The target was the RNAP delta factor of a Syntrophomonadaceae bacterium, with this sequence: MQMGKKSEADWAYTIIEEKNGPVFVRDLIDEIIKRMNKSNDPKTSASIYTRINIDNRLVHIGEGYWVLRDK

The starting binder was an antibody Fv: VH: EVKLVESGGGLVQPGGSLKLSCAASGITFSSYWMSWVRQTPEKRLEWVAYISSDGSKKYYPDTVKGRFTISRDNAKNSLYLQMSSLRSEDTAMYYCARNSTKNRPGGFMDVWGAGTTVTVSS VL: DIQMTQSPSSLSASLGGKVTITCKASQDIVFALAWYQHKPGKGPRLLIQYAFSLGPDIPSRFTGSGSGRDYSFSISNLEPEDIAIYYCLQFLSSSTFGGGTQLEIK

A model of the two together, with the target as the first chain:
């Protein structure tokens, strides 16, 4: 039985929510890799970044920092 | 087929003003952030403005802040750049470009027009 | 502001050969790097996004690599239509282009 699975973007949401403040994208990617037990290599990291950039719940506020969209 | 067509370039004296237009087709224009990017005579590319999909947020580098205004009319699928207090260093080919990401600032531009030339000269 | 240093400014190579262009950022840009091809009379064409990923309809003889501050772009099996200026773009923060590389083919 599989419990509900979080995507990379779901984890990004959760991590930023836990921080309750802006998170730098490098730290966000590294934490996602850790939480999902993914390979820590450049292509995996770049792929996660792509997923963060397209999720409407996440907002880039400049200098590589991300927050949750209000509403 | 996505298409961006710039217009409104020309020759203008220093201190003058010019308004560039960009007509978009083949996309849901109101879903995308848009940009103006220029190529100088030295072949350097420089970002000059971003605008959010609904037009509420606008961003400029210090080199043009206070002199250029980006705007859009989503009903007309059109993007604009109002340029004022023009200087010789504003001479460039100006490109309209679609930002790859929706509903967020920045990113890379995935669709570009062919450009319109602005020459600022006495 | 993030500075991008692109090298070389120009290069010449033979048909069917391979070239490599580099971009160095003034700080870690975390794969927020794109590569563009620009020919006269046309708008820039997106080749590579997120340091590695081919843009739409881009042939695999274009490749990207790198991490952190140091990124590379290569063209293999050079064709005459590859004569162009190539630019990197960092998009971690506001956009900064590299200075460009003029490619000639002999």
């Amino acid at each position: 039985m599989q419990m509900g699975k979080k995507s990379e973007a779901d984890w990004a949401y959760t991590i930023i929510e836990e921080k309750n403040g802006p998170v730098f994208v490098r730290d966000l990617i590294d934490e996602i890799i850790k939480r999902m037990n993914k390979s820590n290599d450049p292509k995996t990291s770049a792929s996660i970044y792509t997923r963060i950039n397209i999720d409407n719940r996440l907002v880039h506020i400049g200098e590589g920092y991300w927050v949750l969209r209000d509403k | 087929e996505v298409k961006l067509v710039e217009s409104g370039g020309g020759l203008v004296q220093p201190g003058g003003s010019l308004k560039l237009s960009c007509a978009a087709s083949g996309i849901t224009f109101s879903s995308y952030w848009m940009s103006w990017v220029r190529q100088t005579p030295e072949k350097r590319l420089e970002w000059v403005a971003y605008i959010s999909s609904d037009g509420s947020k606008k961003y400029y580098p210090d080199t043009v802040k206070g002199r250029f205004t980006i705007s859009r009319d989503n009903a007309k699928n059109s993007l604009y750049l109002q340029m004022s207090s023009l200087r010789s260093e504003d001479t460039a080919m100006y490109y309209c470009a679609r930002n790859s990401t929706k509903n967020r600032p920045g990113g890379f531009m995935d669709v570009w027009g062919a450009g319109t030339t602005v020459t600022v000269s006495s | 502001d993030i500075q991008m240093t692109q090298s070389p400014s120009s290069l010449s190579a033979s048909l069917g050969g391979k070239v490599t262009i580099t971009c160095k950022a003034s700080q870690d840009i975390v794969f927020a790097l794109a590569w563009y091809q620009h020919k006269p009379g046309k708008g820039p064409r997106l080749l590579i996004q997120y340091a590695f990923s081919l843009g739409p309809d881009i042939p695999s003889r274009f490749t990207g690599s790198g991490s952190g501050r140091d990124y590379s772009f290569s063209i293999s099996n050079l064709e005459p239509e590859d004569i162009a200026i190539y630019y990197c773009l960092q998009f971690l923060s506001s956009s900064t282009f590299g200075g460009g590389t003029q490619l000639e083919i002999k």

The site spanned a helical face of the target, including V25, R26, P42, A46, Y49 and N53, and a neighbouring stretch of strand and loop from V59 to W66. The light chain covered most of the helical face and reached target E63 and G64, while heavy CDR3 lay against target N53 and W66. Numbering is sequential along each chain, not by an antibody scheme. All structures and binding changes were computed, and none was measured at the bench.

## Round 1: light 30 and 92

The light chain took V to I at position 30 and L to V at position 92. Bottom line: much poorer predicted binding. Light V30, in CDR1, had nestled among target F24, V25, R26 and Y49, and light L92, in CDR3, had rested on target Y49 and G64. The variant could not be placed reliably, so any crowding by isoleucine or loss of reach with valine remained conjecture. The starting design was kept.

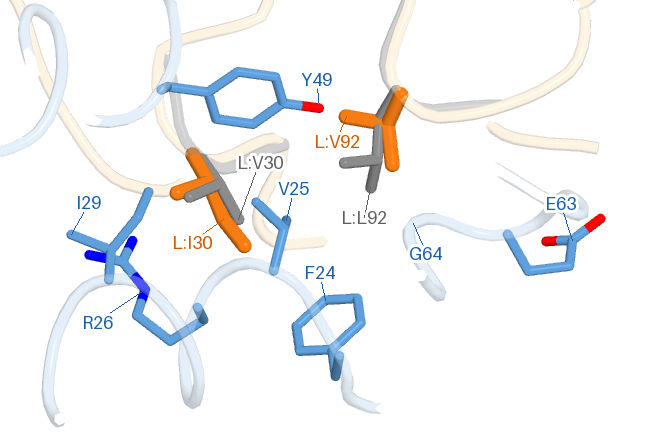
Light V to I at 30 and L to V at 92, laid onto the earlier pose near target F24, Y49 and G64, with old side chains gray, new ones orange and target residues blue. Here and below, any dashes link polar atoms that lie close in one sampled model; the description keeps to bonds found in a majority of the models.

## Round 2: heavy 104 and light 92

Carrying R to A at heavy position 104 and L to W at light position 92, the binder was severely impaired in modelled binding. Heavy R104, in CDR3, had hydrogen bonded to the backbone of target N53 and D55 and leaned on target W66. An alanine side chain cannot make those bonds, and tryptophan may have been too bulky at light 92, but no dependable pose emerged to check either idea. Both mutations were dropped.

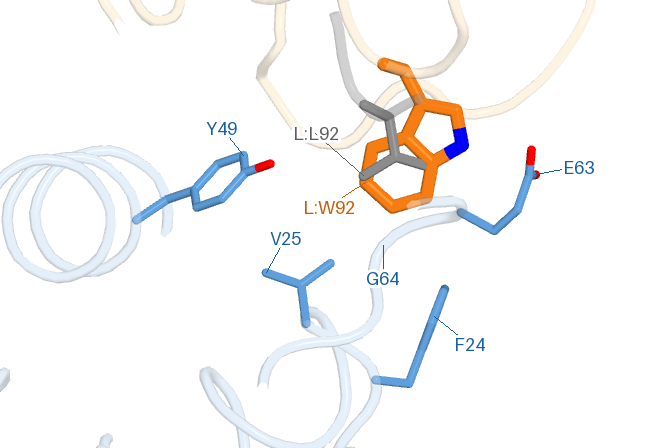
Light L to W at 92, with target Y49, E63 and G64.

## Round 3: heavy 103 and light 30

Where N to D at heavy position 103 and V to I at light position 30 were made, predicted affinity fell steeply. Heavy N103 had only grazed target R69, whereas light V30 had been closely surrounded. This second unplaceable variant with light I30 suggested little room for an extra carbon, although the new charge could also have mattered. The starting design stood.

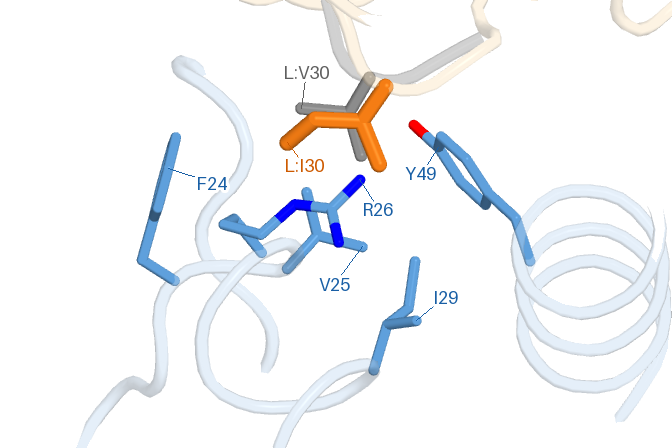
Light V to I at 30, with target F24, V25, R26 and Y49.

## Round 4: light 52 and 93

In the light chain, F to I at position 52 and S to L at position 93 were predicted to make the binder far inferior to the best design so far. Light F52, in CDR2, had covered target P42, K43 and A46, and light S93 had hydrogen bonded to target E63. Leucine offers that carboxylate no polar partner, and branched isoleucine may have fitted the helix poorly. No trustworthy pose was obtained, and neither mutation was kept.

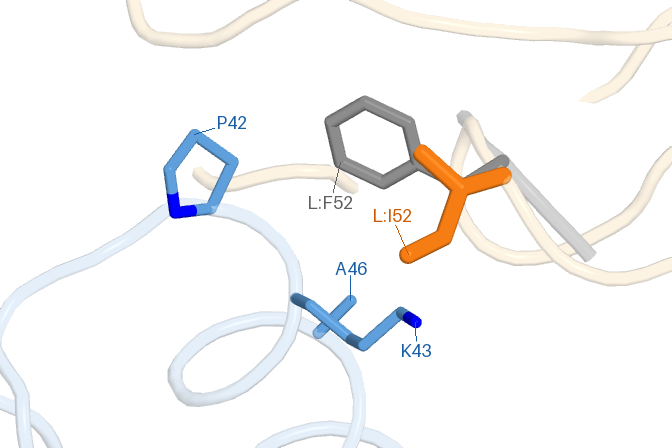
Light F to I at 52, with target P42, K43 and A46.

## Round 5: light 92 and 93

What L to V at light position 92 and S to N at light position 93 did to computed binding was improve it. Light N93 hydrogen bonded to both the side chain and backbone of target E63, while the shorter light V92 gave up the packing on target Y49 and G64. Target Y49 lost light V30 but gained light F31, light S67 met target P42, and light Y50 lost its hydrogen bond to target N53. The added bond may have helped, though too much shifted to assign credit. This became the best design so far.

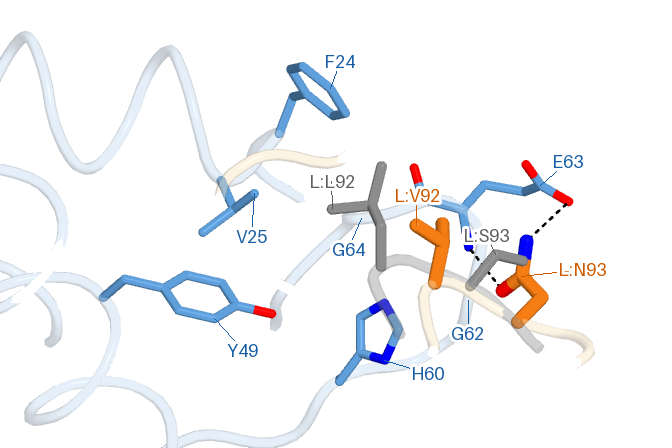
Light L to V at 92 and S to N at 93, with target H60, E63 and G64.

## Round 6: heavy 103 and 104

Next came N to Y at position 103 and R to A at position 104 in the heavy chain. Predicted verdict: a greatly impaired binder. Heavy Y103 gained packing on target V59 and R69 and a hydrogen bond to the latter, but heavy A104 lost the bonds that arginine had by then been making to target N53 and H60. Losing arginine probably outweighed anything tyrosine added. The pair was discarded.

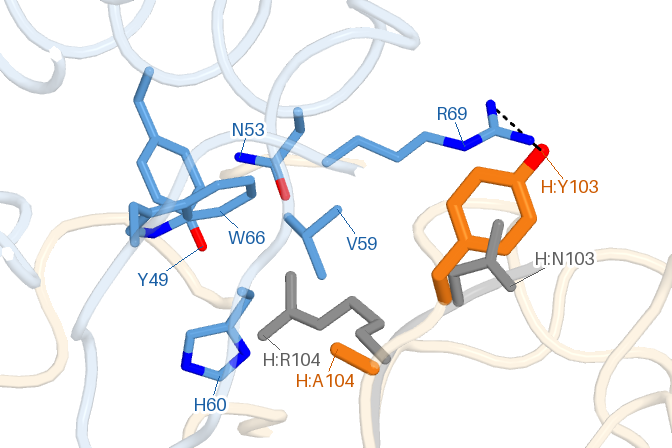
Heavy N to Y at 103 and R to A at 104, with target N53, V59, H60 and R69.

## Round 7: light 52 and 92

Bottom line on F to M at light position 52 and V to L at light position 92: improved predicted binding. Light M52 covered target P42, K43 and A46 as phenylalanine had, and its flexible chain perhaps followed that surface more closely. The restored light L92 reached target E63 and G64, and heavy P105 settled against target I61. Light N93 lost its hydrogen bonds to target E63, so better nonpolar packing seemed the likelier explanation. Both mutations were carried forward.

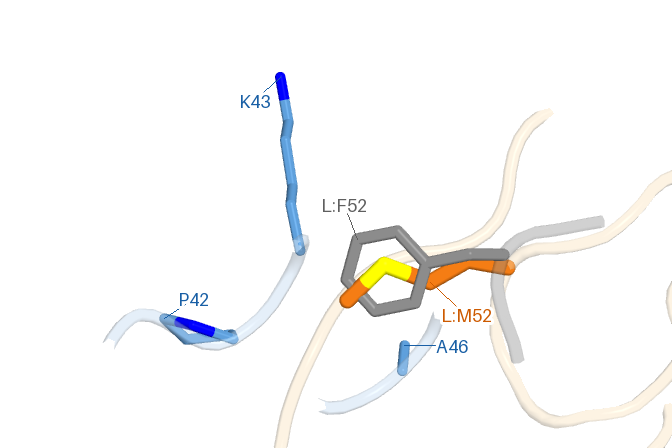
Light F to M at 52, with target P42, K43 and A46.

## Round 8: light 50 and 53

With Y to R at position 50 and S to N at position 53 in its light chain, the binder was heavily impaired in predicted binding. Light Y50 had lain across target Y49, T50 and N53, and light S53 had hydrogen bonded to target T50. Trading a broad ring for a flexible, charged side chain plausibly removed central packing, but the variant's pose was too uncertain to tell. The round 7 design stayed.

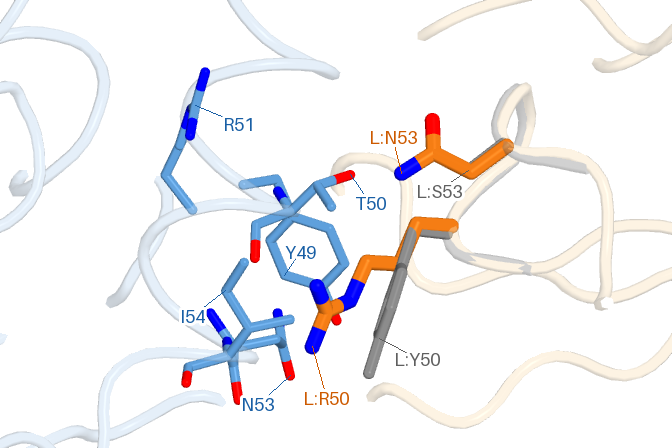
Light Y to R at 50 and S to N at 53, laid onto the earlier pose beside target Y49, T50 and N53.

## Round 9: heavy 105 and light 31

When P to I at heavy position 105 and F to L at light position 31 were introduced, modelled affinity dropped sharply. Light F31 had spanned target P42, S45, A46 and Y49, of which leucine retained only S45. Heavy I105 lost proline's contact with target I61, and light CDR2 loosened from target A46 and T50. New hydrogen bonds from heavy N103 to the target backbone apparently could not compensate. Neither mutation was retained.

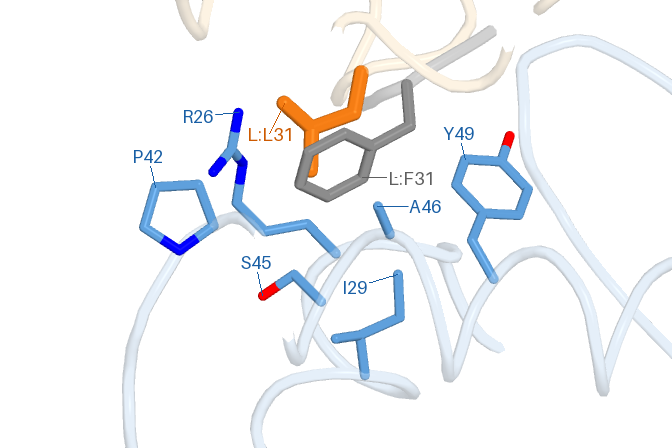
Light F to L at 31, with target P42, S45, A46 and Y49.

## Round 10: heavy 105 and light 30

Together, P to Q at heavy position 105 and V to Y at light position 30 were predicted to leave the binder inferior to the best design so far. Light Y30 still met target F24, V25 and R26, but heavy Q105 only skimmed target H60, I61 and G62. The loss of proline's packing or rigidity may explain this more moderate decline. That tyrosine fitted at all argued against a simple size limit at light 30. Both were set aside.

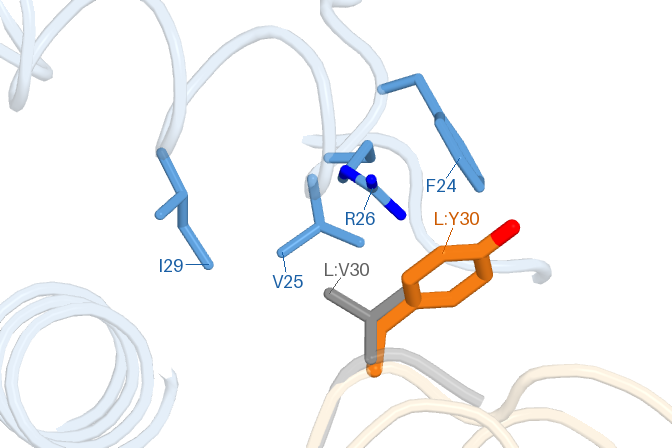
Light V to Y at 30, with target F24, V25 and R26.

## Round 11: light 28 and 30

The effect of D to Q at light position 28 and V to I at light position 30 was to reduce computed binding greatly. Light D28 had formed a salt bridge with target R26, which neutral glutamine cannot reproduce. Isoleucine at light 30 again accompanied an unresolved pose, so either mutation could have been responsible. The best design so far was unchanged.

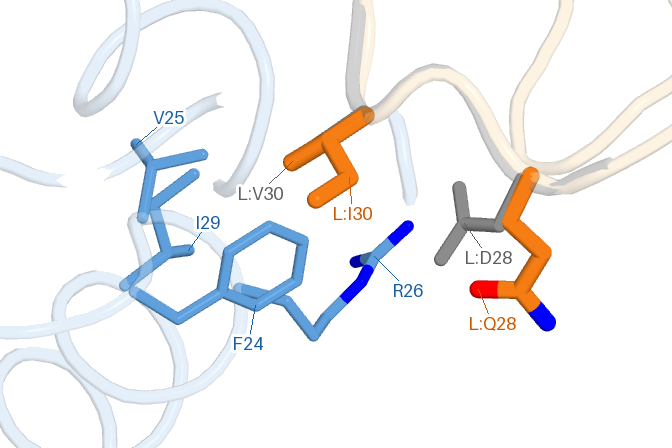
Light D to Q at 28 and V to I at 30, laid onto the earlier pose beside target F24, V25 and R26.

## Round 12: heavy 104 and light 52

This variant had R to I at heavy position 104 and M to S at light position 52. Predicted verdict: a much weaker binder. Heavy R104 had bonded to the backbone of target N53 and rested on target W66, while light M52 had covered the patch around target P42. Isoleucine lacks arginine's hydrogen bond donors and serine lacks methionine's nonpolar reach, so two anchors may have gone at once. No reliable complex was found, and the variant was dropped.

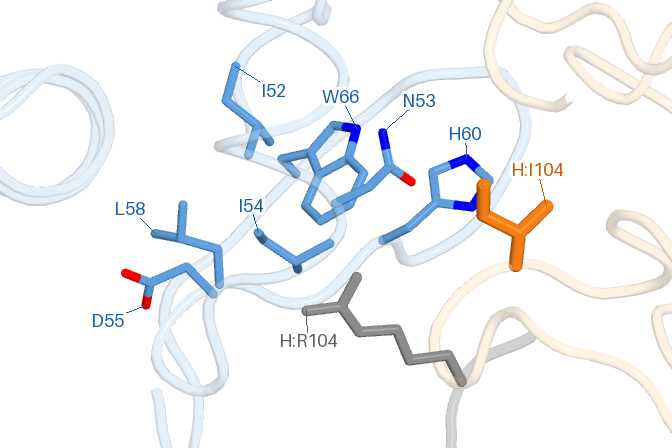
Heavy R to I at 104, laid onto the earlier pose beside target N53, D55, H60 and W66.

## Round 13: light 53 and 93

Bottom line on S to A at light position 53 and N to S at light position 93: better modelled binding. Light A53 gave up the hydrogen bond to target T50, while light S93 regained one to target E63, which asparagine had been merely brushing. Polar groups must shed water to pair up, so the bond to target T50 may have been worth little, though the two effects were not separated. Both mutations entered the best design so far.

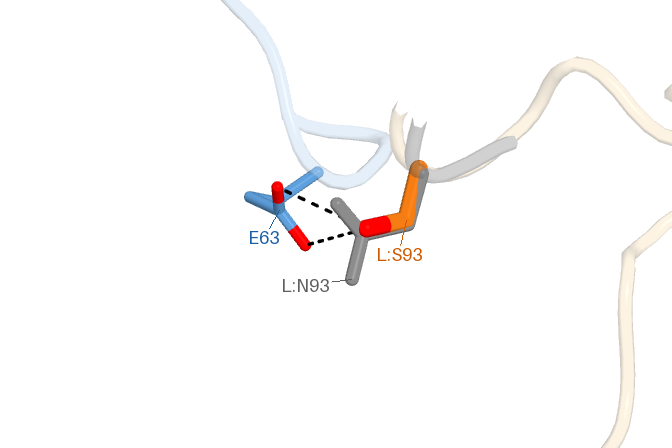
Light N to S at 93, with target E63.

## Round 14: heavy 103 and light 52

Carrying N to D at heavy position 103 and M to E at light position 52, the binder was strongly impaired in predicted binding. Heavy N103 had sat loosely by target R69 and light M52 against target K43, yet acids near these basic residues produced no credible pose. Light M52 had also covered target P42 and A46, where burying a carboxylate would probably be costly. Neither mutation was adopted.

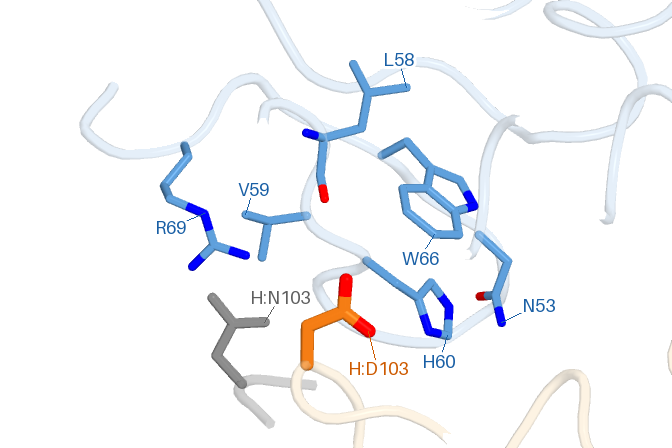
Heavy N to D at 103, with target V59, H60 and R69.

## Round 15: light 28 and 91

Where the light chain took D to Q at position 28 and F to Y at position 91, expected affinity fell a long way. Light F91 had made only glancing contact with target Y49 and H60, so the lost salt bridge from light D28 to target R26 was the simpler explanation. Without a dependable pose, harm from the added hydroxyl could not be excluded. The round 13 design was kept.

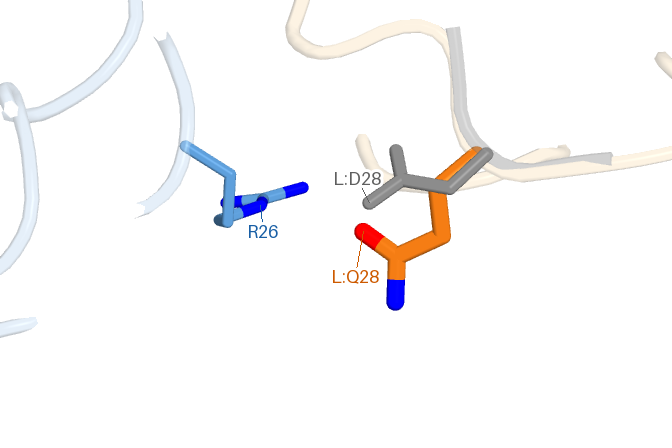
Light D to Q at 28, laid onto the earlier pose beside target R26.

## Round 16: light 50 and 52

By prediction, Y to S at light position 50 and M to F at light position 52 made the binder far inferior to the best design so far. Light S50 touched target A46 and hydrogen bonded to target T50 but no longer covered target Y49 and N53. Light F52 reached only target P42, light F31 lost target I29 and Y49, and heavy P105 left target I61. Since phenylalanine had served at light 52 earlier, removing tyrosine was the likelier cause. Both mutations were rejected.

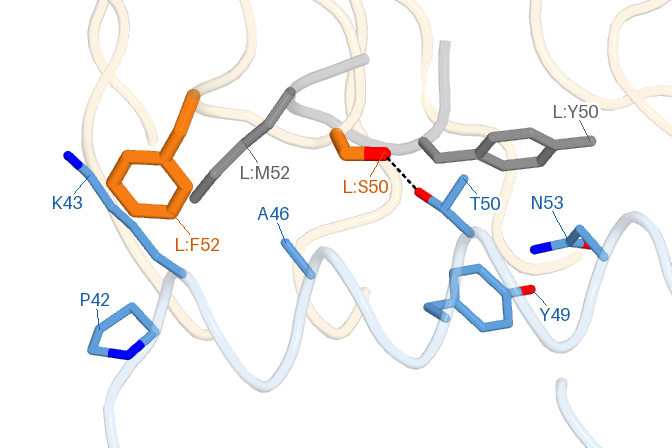
Light Y to S at 50 and M to F at 52, with target P42, A46, Y49, T50 and N53.

## The final design and the site's preferences

The best design overall came from round 13: VH: EVKLVESGGGLVQPGGSLKLSCAASGITFSSYWMSWVRQTPEKRLEWVAYISSDGSKKYYPDTVKGRFTISRDNAKNSLYLQMSSLRSEDTAMYYCARNSTKNRPGGFMDVWGAGTTVTVSS VL: DIQMTQSPSSLSASLGGKVTITCKASQDIVFALAWYQHKPGKGPRLLIQYAMALGPDIPSRFTGSGSGRDYSFSISNLEPEDIAIYYCLQFLSSSTFGGGTQLEIK

Its predicted binding was far better than that of the start. Light 92 and 93 had returned to their original residues, leaving only F to M at position 52 and S to A at position 53, both in light CDR2.

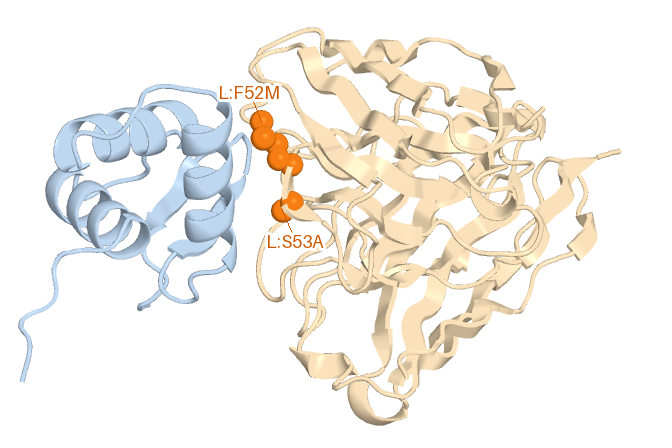
The whole final complex, with the target pale blue, the binder pale orange and the side chains that differ from the start as orange spheres.

On the helical face, the predictions favored aromatic rings at light 31 and 50, both against target Y49, and valine at light 30 against target F24, V25 and R26. Beside these they preferred flexible, nonpolar methionine at light 52 together with small alanine at light 53. Along the strand and loop, they favored proline at heavy 105 on target H60 and I61, and leucine at light 92 by target G64, although valine was tolerated there alongside light N93. The preferred polar contacts were light D28 with target R26, heavy R104 with target N53, and light S93 with target E63.

The predictions disfavored variants that neutralized light 28, replaced heavy R104 or P105, removed the ring at light 31 or 50, or put isoleucine at light 30, aspartate at heavy 103 or a polar residue at light 52. Because mutations always came in pairs, each of these warnings is an inference, firmest where it recurred with different partners.